Researcher: The target is a dinitrogenase iron-molybdenum cofactor biosynthesis domain-containing protein from Spirochaetota.

Target sequence: MKTAITIWNGRVAPVFDVARQCLLIENESRLEVPIPDGSAAFKASFFGDHSVSRVLCGAISREYENALVVSGIEVISFIAGPLEQVLDAWRAGNLVQAHFSMPGCGCRRRRCRNRGQGHSLNR

Starting minibinder: MEEEEVEQFRIQIEALAAIAKERDSEFRFLAKQFLQDMLKYLKKNSSDNPENKEYIKIVKKTLKKIQ

Predicted structure:
């Protein structure tokens, strides 16, 4: 299972729609790759070509989110903060902790599927 | 080049505002909440991150634009 995080300057990129870089994470491996410019469909195809099943990102428009979801990619959005702190929370299963996301940003309303481990995306 | 980080932040935040104003009214509500939460985060962490002062200015200006 491979996760992509849109990134900018050591942080989760504020806006998915215009993010230029992502971090691909699989097991203990991570790789920074550029995100090509293009339509929502083209970007969804890019992530699919890299076998990405989940995207962590900042703000995302409905058009871009729908393209990812139609392509079978889970979207966890409206995340902000320093990349390494977000990654640490992700590895610990605590991504929805308050200090990395704004109040209500824990994907509670965005149908985040990670809460099945007895900890909701909203805490 | 040397202001590249702040300029890239500005570009992304301005893109958020443009999307909010022109393409998706429901996105506008979420974008306002996101920017307000980001501002709170930036202020909370500004003592450890002096560059946050410039990011705070950008976010405040953008929030005024998408009221």
């Amino acid at each position: 299972m491979k996760t992509a995080i849109t990134i900018w300057n050591g942080r989760v990129a504020p806006v998915f729609d215009v993010a230029r870089q992502c971090l691909l994470i699989e097991n203990e491996s991570r790789l920074e790759v550029p995100i090509p410019d293009g339509s929502a469909a083209f970007k969804a195809s890019f992530f699919g070509d890299h076998s990405v099943s989940r995207v962590l990102c900042g703000a995302i428009s409905r058009e871009y989110e729908n393209a990812l979801v139609v392509s079978g990619i889970e979207v966890i959005s409206f995340i902000a903060g320093p990349l390494e702190q977000v990654l640490d929370a992700w590895r610990a299963g605590n991504l929805v902790q308050a200090h990395f996301s704004m109040p209500g940003c824990g994907c509670r309303r965005r149908r985040c599927r990670n809460r099945g481990q007895g900890h909701s995306l909203n805490r | 080049m040397e202001e590249e980080e702040v300029e890239q932040f500005r570009i992304q935040i301005e893109a958020l505002a443009a999307i909010a104003k022109e393409r998706d009214s429901e996105f506008r509500f979420l974008a306002k909440q996101f920017l307000q939460d980001m501002l709170k985060y930036l202020k909370k962490n500004s003592s450890d991150n002096p560059e946050n002062k410039e990011y705070i200015k950008i976010v405040k200006k953008t929030l005024k634009k998408i009221q």

Modeller: All structures and outcomes here are model predictions, and experiments might show something different.

Researcher: With the starting design as the template, what does K40F do?

Modeller: The calculation is indifferent to it. The pose shifts, but neither lysine nor phenylalanine at this site on the binder's second helix makes lasting contact with the target. The template stays.

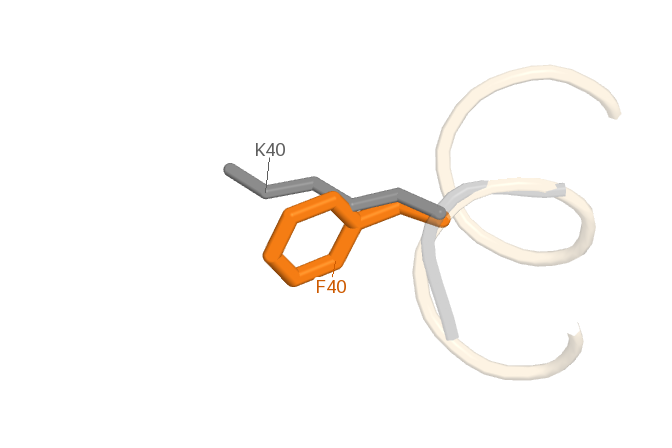
K40F, with the old binder overlaid on the new pose and no target residue near enough to draw; close-ups show old side chains in gray, new ones in orange and target residues in blue. These views use one predicted model apiece and draw its polar contacts as dashes; a bond that most other predictions lack is treated as absent in the text.

Researcher: And E5Q, in the first helix?

Modeller: Predicted affinity is essentially unchanged. Glu5 hydrogen-bonds to and rests against the target's Asn9, while glutamine only grazes target Trp8 and Asn9. That bond appears dispensable, and the template stands.

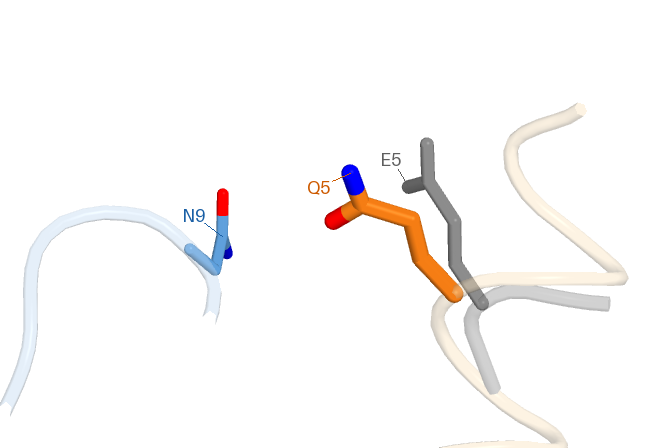
E5Q beside target Asn9, with the old binder overlaid on the new pose.

Researcher: What about Q12N together with E26A?

Modeller: This mutant is level with the template in silico and is not adopted. Gln12 lies against target Pro14 and Val18, and Glu26 forms a salt bridge with target Arg62. The mutant's pose is too uncertain to show what replaces those contacts.

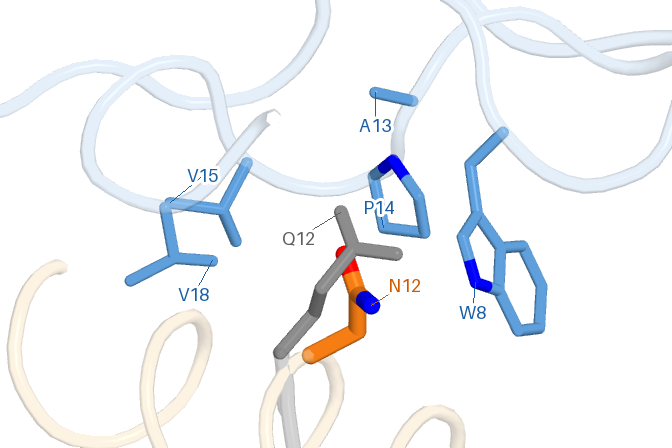
Q12N with target Trp8, Ala13, Pro14, Val15 and Val18.

Researcher: How does A15W fare?

Modeller: It is disfavored by the calculation. Ala15, in the first helix, sits against the target's Val18, and with tryptophan no reliable pose emerges. The bulky ring may not fit where a methyl group does, so alanine stays.

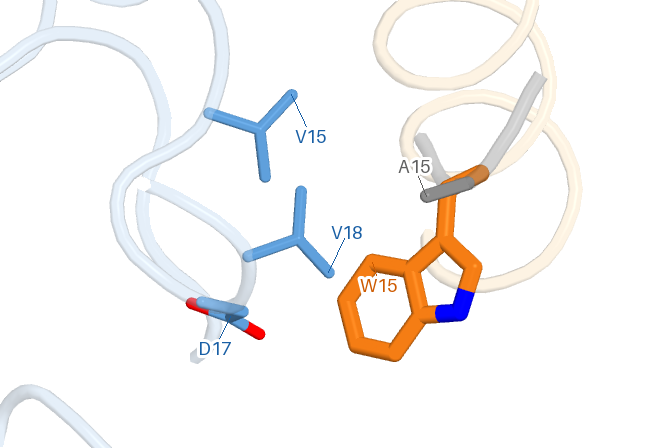
A15W with target Val15, Asp17 and Val18.

Researcher: Y55F, in the third helix?

Modeller: It makes no appreciable difference by the score. Tyr55 leans on target Trp8, whereas phenylalanine has no persistent partner. That contact seems to matter little, and the template is unchanged.

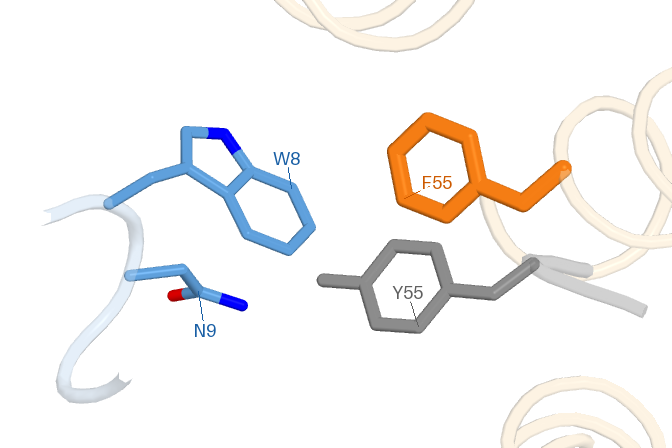
Y55F near target Trp8 and Asn9.

Researcher: What happens with Q12F?

Modeller: It is expected to enhance affinity, and this mutant becomes the template. Where glutamine meets target Pro14 and Val18, the ring also reaches Trp8, Ala13, Val15 and Ala19. This largely nonpolar loop patch probably suits a broad hydrophobic face better than an amide.

The pose also shifts. Binder Ala15 gains target Val15, binder Ile19 trades target Asp17 for Ile60, and binder Arg23 hydrogen-bonds to the backbone of that isoleucine.

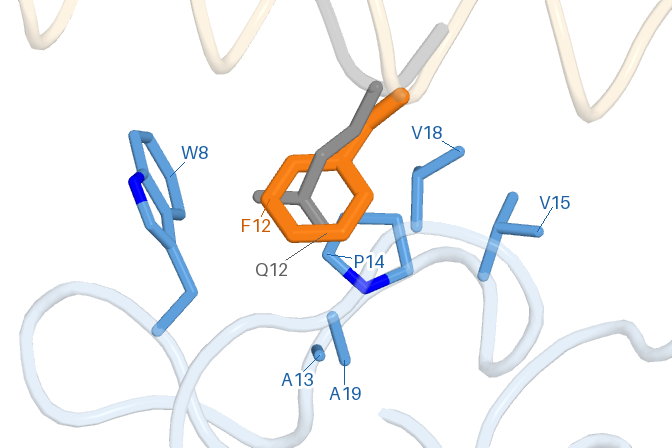
Q12F with target Trp8, Ala13, Pro14, Val15, Val18 and Ala19.

Researcher: And F12N combined with L30Q?

Modeller: The pair underperforms in silico and is dropped. Phe12 covers the target's nonpolar loop patch, and Leu30, in the second helix, rests on target Phe78. With amides at both sites, the pose is uncertain. Lost hydrophobic packing is a plausible cause, though the replacements' effects cannot be separated.

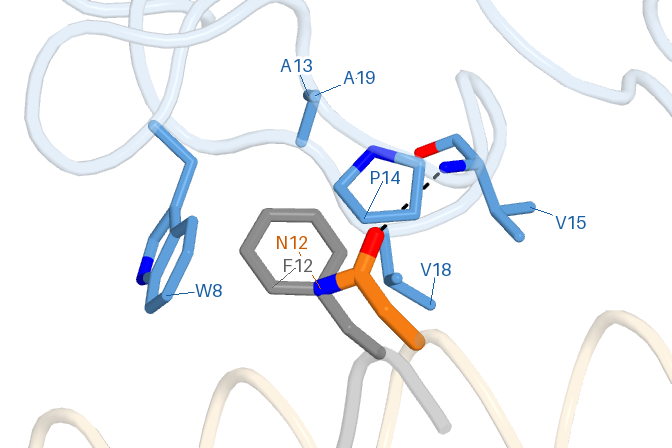
F12N with target Trp8, Ala13, Pro14, Val15, Val18 and Ala19.

Researcher: What about Q8D with R23I?

Modeller: This mutant is expected to be a much weaker binder, so the template stays. Binder Gln8 touches target Arg20. Arg23, in the binder's loop, bonds to the target's Ile60 backbone, pairs with Glu65 and lies against Arg62 despite their like charges. Isoleucine cannot make those polar bonds, but the mutant has no dependable pose, and either replacement could be responsible.

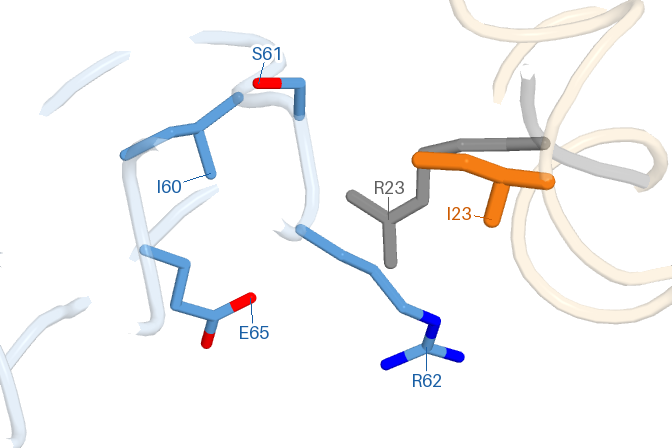
R23I with target Ile60, Ser61, Arg62 and Glu65.

Researcher: Does the charge reversal E26K matter?

Modeller: The prediction hardly moves. In this template Glu26 has no stable target partner, nor does lysine, which may explain the tolerance. Elsewhere, binder Gln8 gains a hydrogen bond to the target's Val18 backbone, and binder Arg23 stops packing against target Arg62. Glu26 is retained.

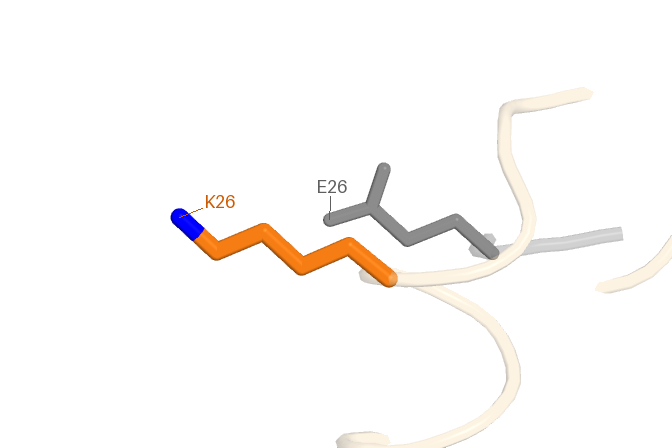
E26K, with no target residue near enough to draw.

Researcher: And L16V?

Modeller: It is strongly disfavored by the calculation. Leu16 extends from the first helix to target Val15, while the valine mutant cannot be placed with confidence. Valine is shorter and less suited to helices, so it may lose reach or unsettle the fold. Leucine stays.

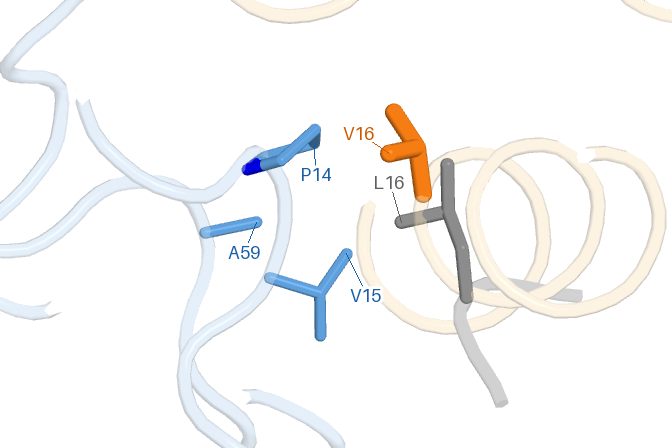
L16V with target Pro14, Val15 and Ala59.

Researcher: What does M38E do in the second helix?

Modeller: It outperforms the template in silico and takes its place. Met38 has no lasting contact at this stage, whereas glutamate forms a salt bridge with target Arg11. An idle side chain thus gains a complementary charge, which likely helps. The pose shifts too, bringing binder Phe27 against target Ala59.

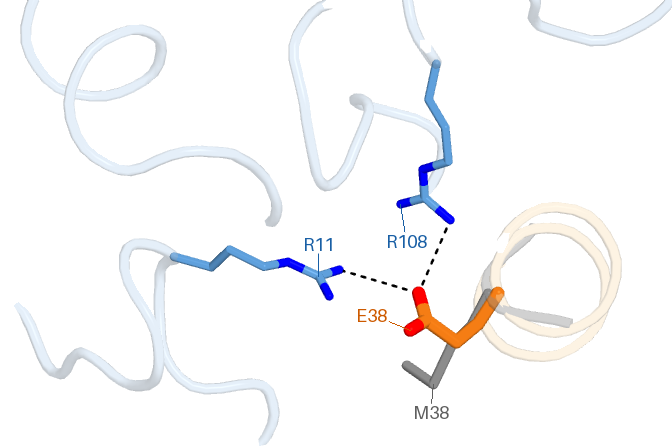
M38E with target Arg11 and Arg108, the old binder overlaid on the new pose.

Researcher: How about F34I, a turn earlier?

Modeller: That replacement is expected to reduce affinity. Phe34 lies against target Phe100 in this template, while isoleucine meets target Phe78 in a shifted pose. A flat ring may fill this aromatic neighborhood better than a smaller, branched chain, so Phe34 remains.

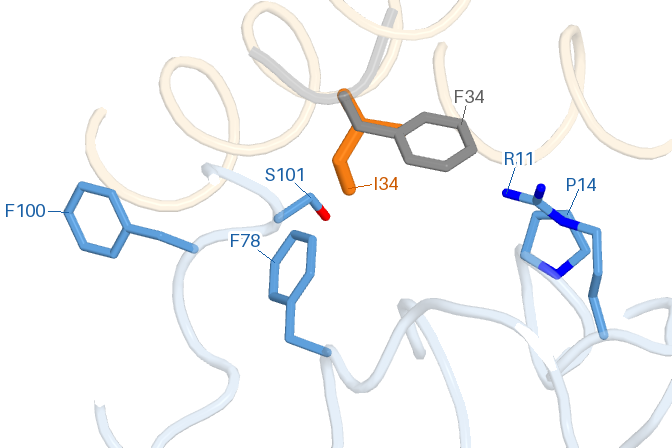
F34I with target Arg11, Pro14, Phe78, Phe100 and Ser101.

Researcher: And I19E?

Modeller: It is far inferior by the score and is discarded. Ile19, in the first helix, nestles against target Ala59, Ile60 and Ser61, and glutamate yields no trustworthy pose. Burying a charge against this uncharged stretch probably costs too much.

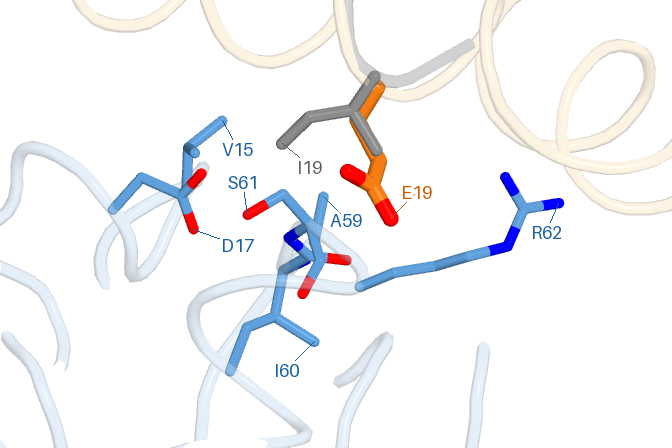
I19E overlaid on the template's pose, with target Val15, Asp17, Ala59, Ile60, Ser61 and Arg62.

Researcher: What comes of F12R with F27L?

Modeller: Predicted affinity falls sharply, and the template stands. Phe12 covers the patch around target Pro14, and Phe27 contacts target Ala59 and Phe78. The mutant's placement is unreliable. A charge on the nonpolar patch and a smaller side chain at 27 could each hurt, but the pair does not tell us which does.

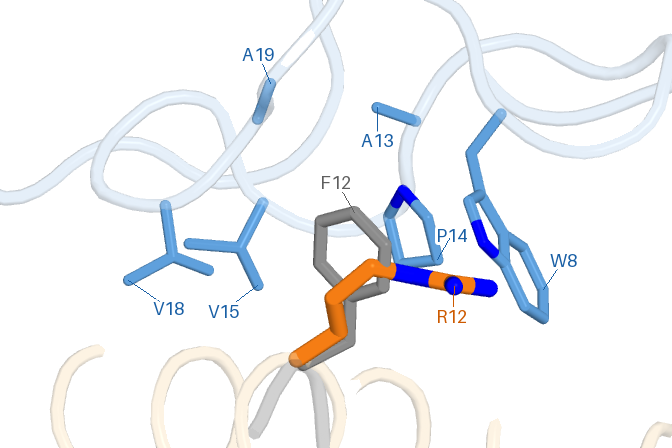
F12R overlaid on the template's pose, with target Trp8, Ala13, Pro14, Val15, Val18 and Ala19.

Researcher: And F27Y?

Modeller: It is favored by the calculation and carried forward. Tyrosine keeps the ring's contacts with target Ala59 and Phe78 and, in a shifted pose, adds a hydrogen bond to target Ser77. This second-helix site seems to suit a ring with a polar tip.

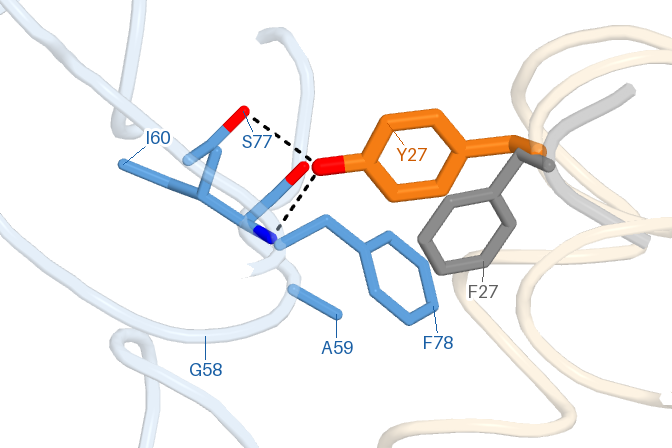
F27Y with target Gly58, Ala59, Ile60, Ser77 and Phe78.

Researcher: What about L42Y, farther along that helix?

Modeller: It ties with the template in silico and is not kept. Leu42 makes no regular target contact, and tyrosine merely brushes target Trp8 and Arg11. Meanwhile, binder Tyr27 loses its bond to target Ser77, at no evident net cost.

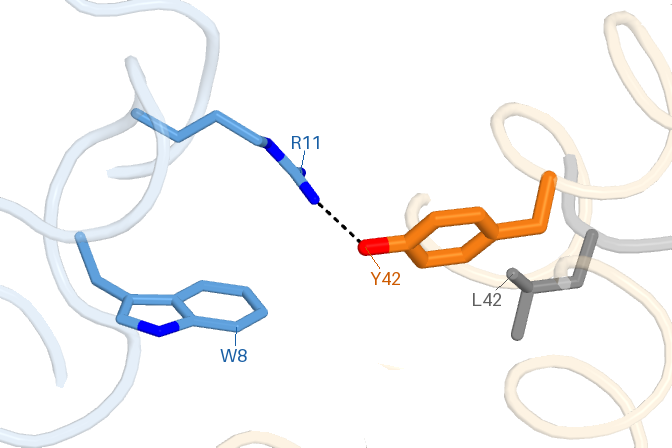
L42Y near target Trp8 and Arg11.

Researcher: How do E5H and E22G do together?

Modeller: This mutant is expected to be a stronger binder and becomes the template. His5 gives up glutamate's hydrogen bond to target Asn9 and only skims target Trp8. In the binder's loop, Gly22 loses glutamate's faint contact with target Arg62.

The pose shifts, with binder Tyr27 gaining target Ile60, Ser61 and Arg62 while binder Arg23 lets go of Ile60 and Arg62. The benefit may come from this rearrangement, but neither replacement can be credited alone.

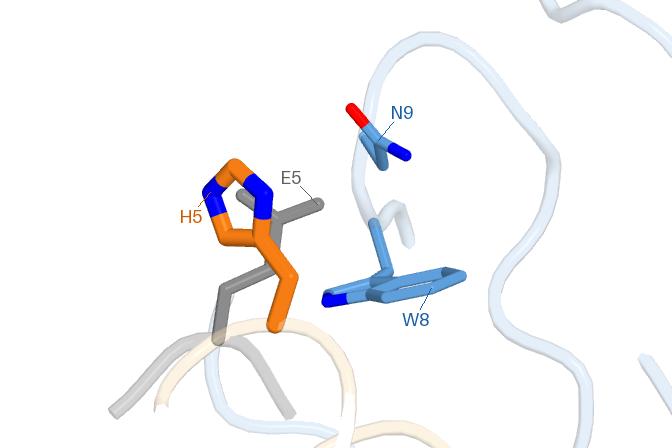
E5H near target Trp8 and Asn9.

Researcher: What does H5L do from there?

Modeller: It underperforms by a wide margin in silico, so His5 stays. Leucine packs against target Trp8, which histidine only skims, but the pose moves. Binder Asp24 loses its salt bridge to target Arg62, and binder Arg23 comes up against that like charge. Binder Tyr27 loses its packing on target Ile60 and Ser61, though it gains a bond to the Ile60 backbone. These distant changes may outweigh the local gain.

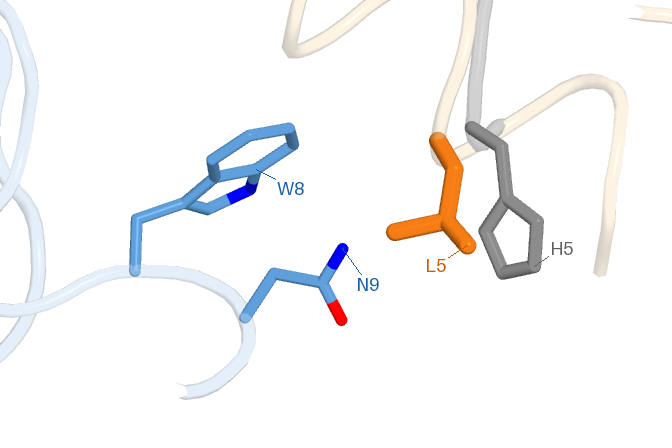
H5L near target Trp8 and Asn9, with the old binder overlaid on the new pose.

Researcher: And L42Y on this template?

Modeller: Here it is expected to reduce affinity greatly, and it is set aside. Leu42 again has no steady partner, and tyrosine just grazes target Arg11, which explains little. In the shifted pose, binder Tyr27 leaves target Ile60, Ser61 and Arg62, while binder Arg23 returns to the Ile60 backbone and to Arg62. A replacement that was neutral earlier may now disturb an arrangement the earlier template lacked.

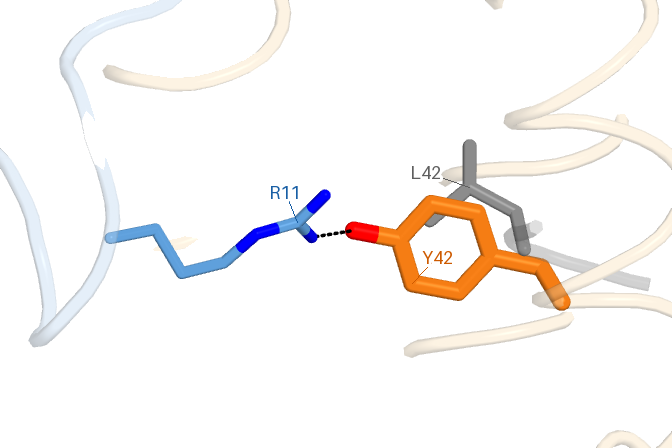
L42Y near target Arg11.

Researcher: Which design is best overall?

Modeller: The current template, which carries E5H, Q12F, E22G, F27Y and M38E. It is far superior to the starting design by the score, and its interface is predicted with confidence.

Final sequence: MEEEHVEQFRIFIEALAAIAKGRDSEYRFLAKQFLQDELKYLKKNSSDNPENKEYIKIVKKTLKKIQ

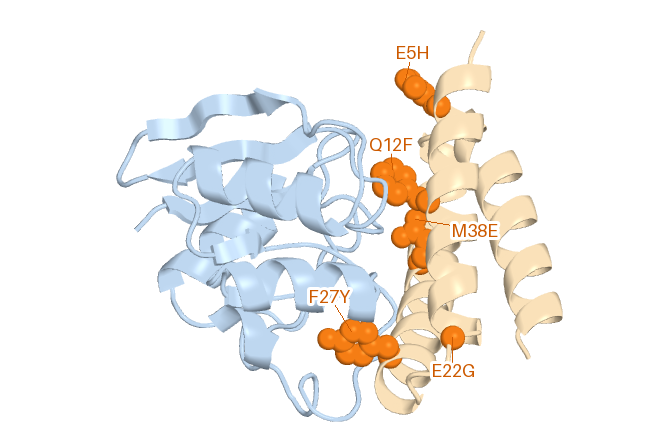
The final complex, with the target in pale blue, the binder in pale orange and side chains that differ from the start as orange spheres.

Researcher: What does this target want from a binder?

Modeller: The predictions favor nonpolar packing on its loops, flanked by acidic partners for its arginines. On the binder's first helix, that means an aromatic ring at 12 over the patch around target Pro14, a small residue at 15, leucine at 16 against target Val15, and isoleucine at 19 against target Ala59 through Ser61.

On the second helix, they favor tyrosine at 27, which ends up contacting target Ile60 through Arg62 and Phe78 and hydrogen-bonding to Glu65. Binder Leu30 and Phe34 also meet target Phe78, with Phe34 reaching Pro14 and Ala80 as well. At the edges, binder Glu38 pairs with target Arg11, and binder Asp24 and Glu26 with target Arg62, although position 26 tolerated change in earlier templates.

The calculations argue against charge or lost packing in the hydrophobic center, tryptophan at 15, and smaller branched side chains at 16 or 34. They also disfavor leucine at 5 and tyrosine at 42 in the final design, where extra contact at the rim comes with a shifted pose and lost packing around binder Tyr27.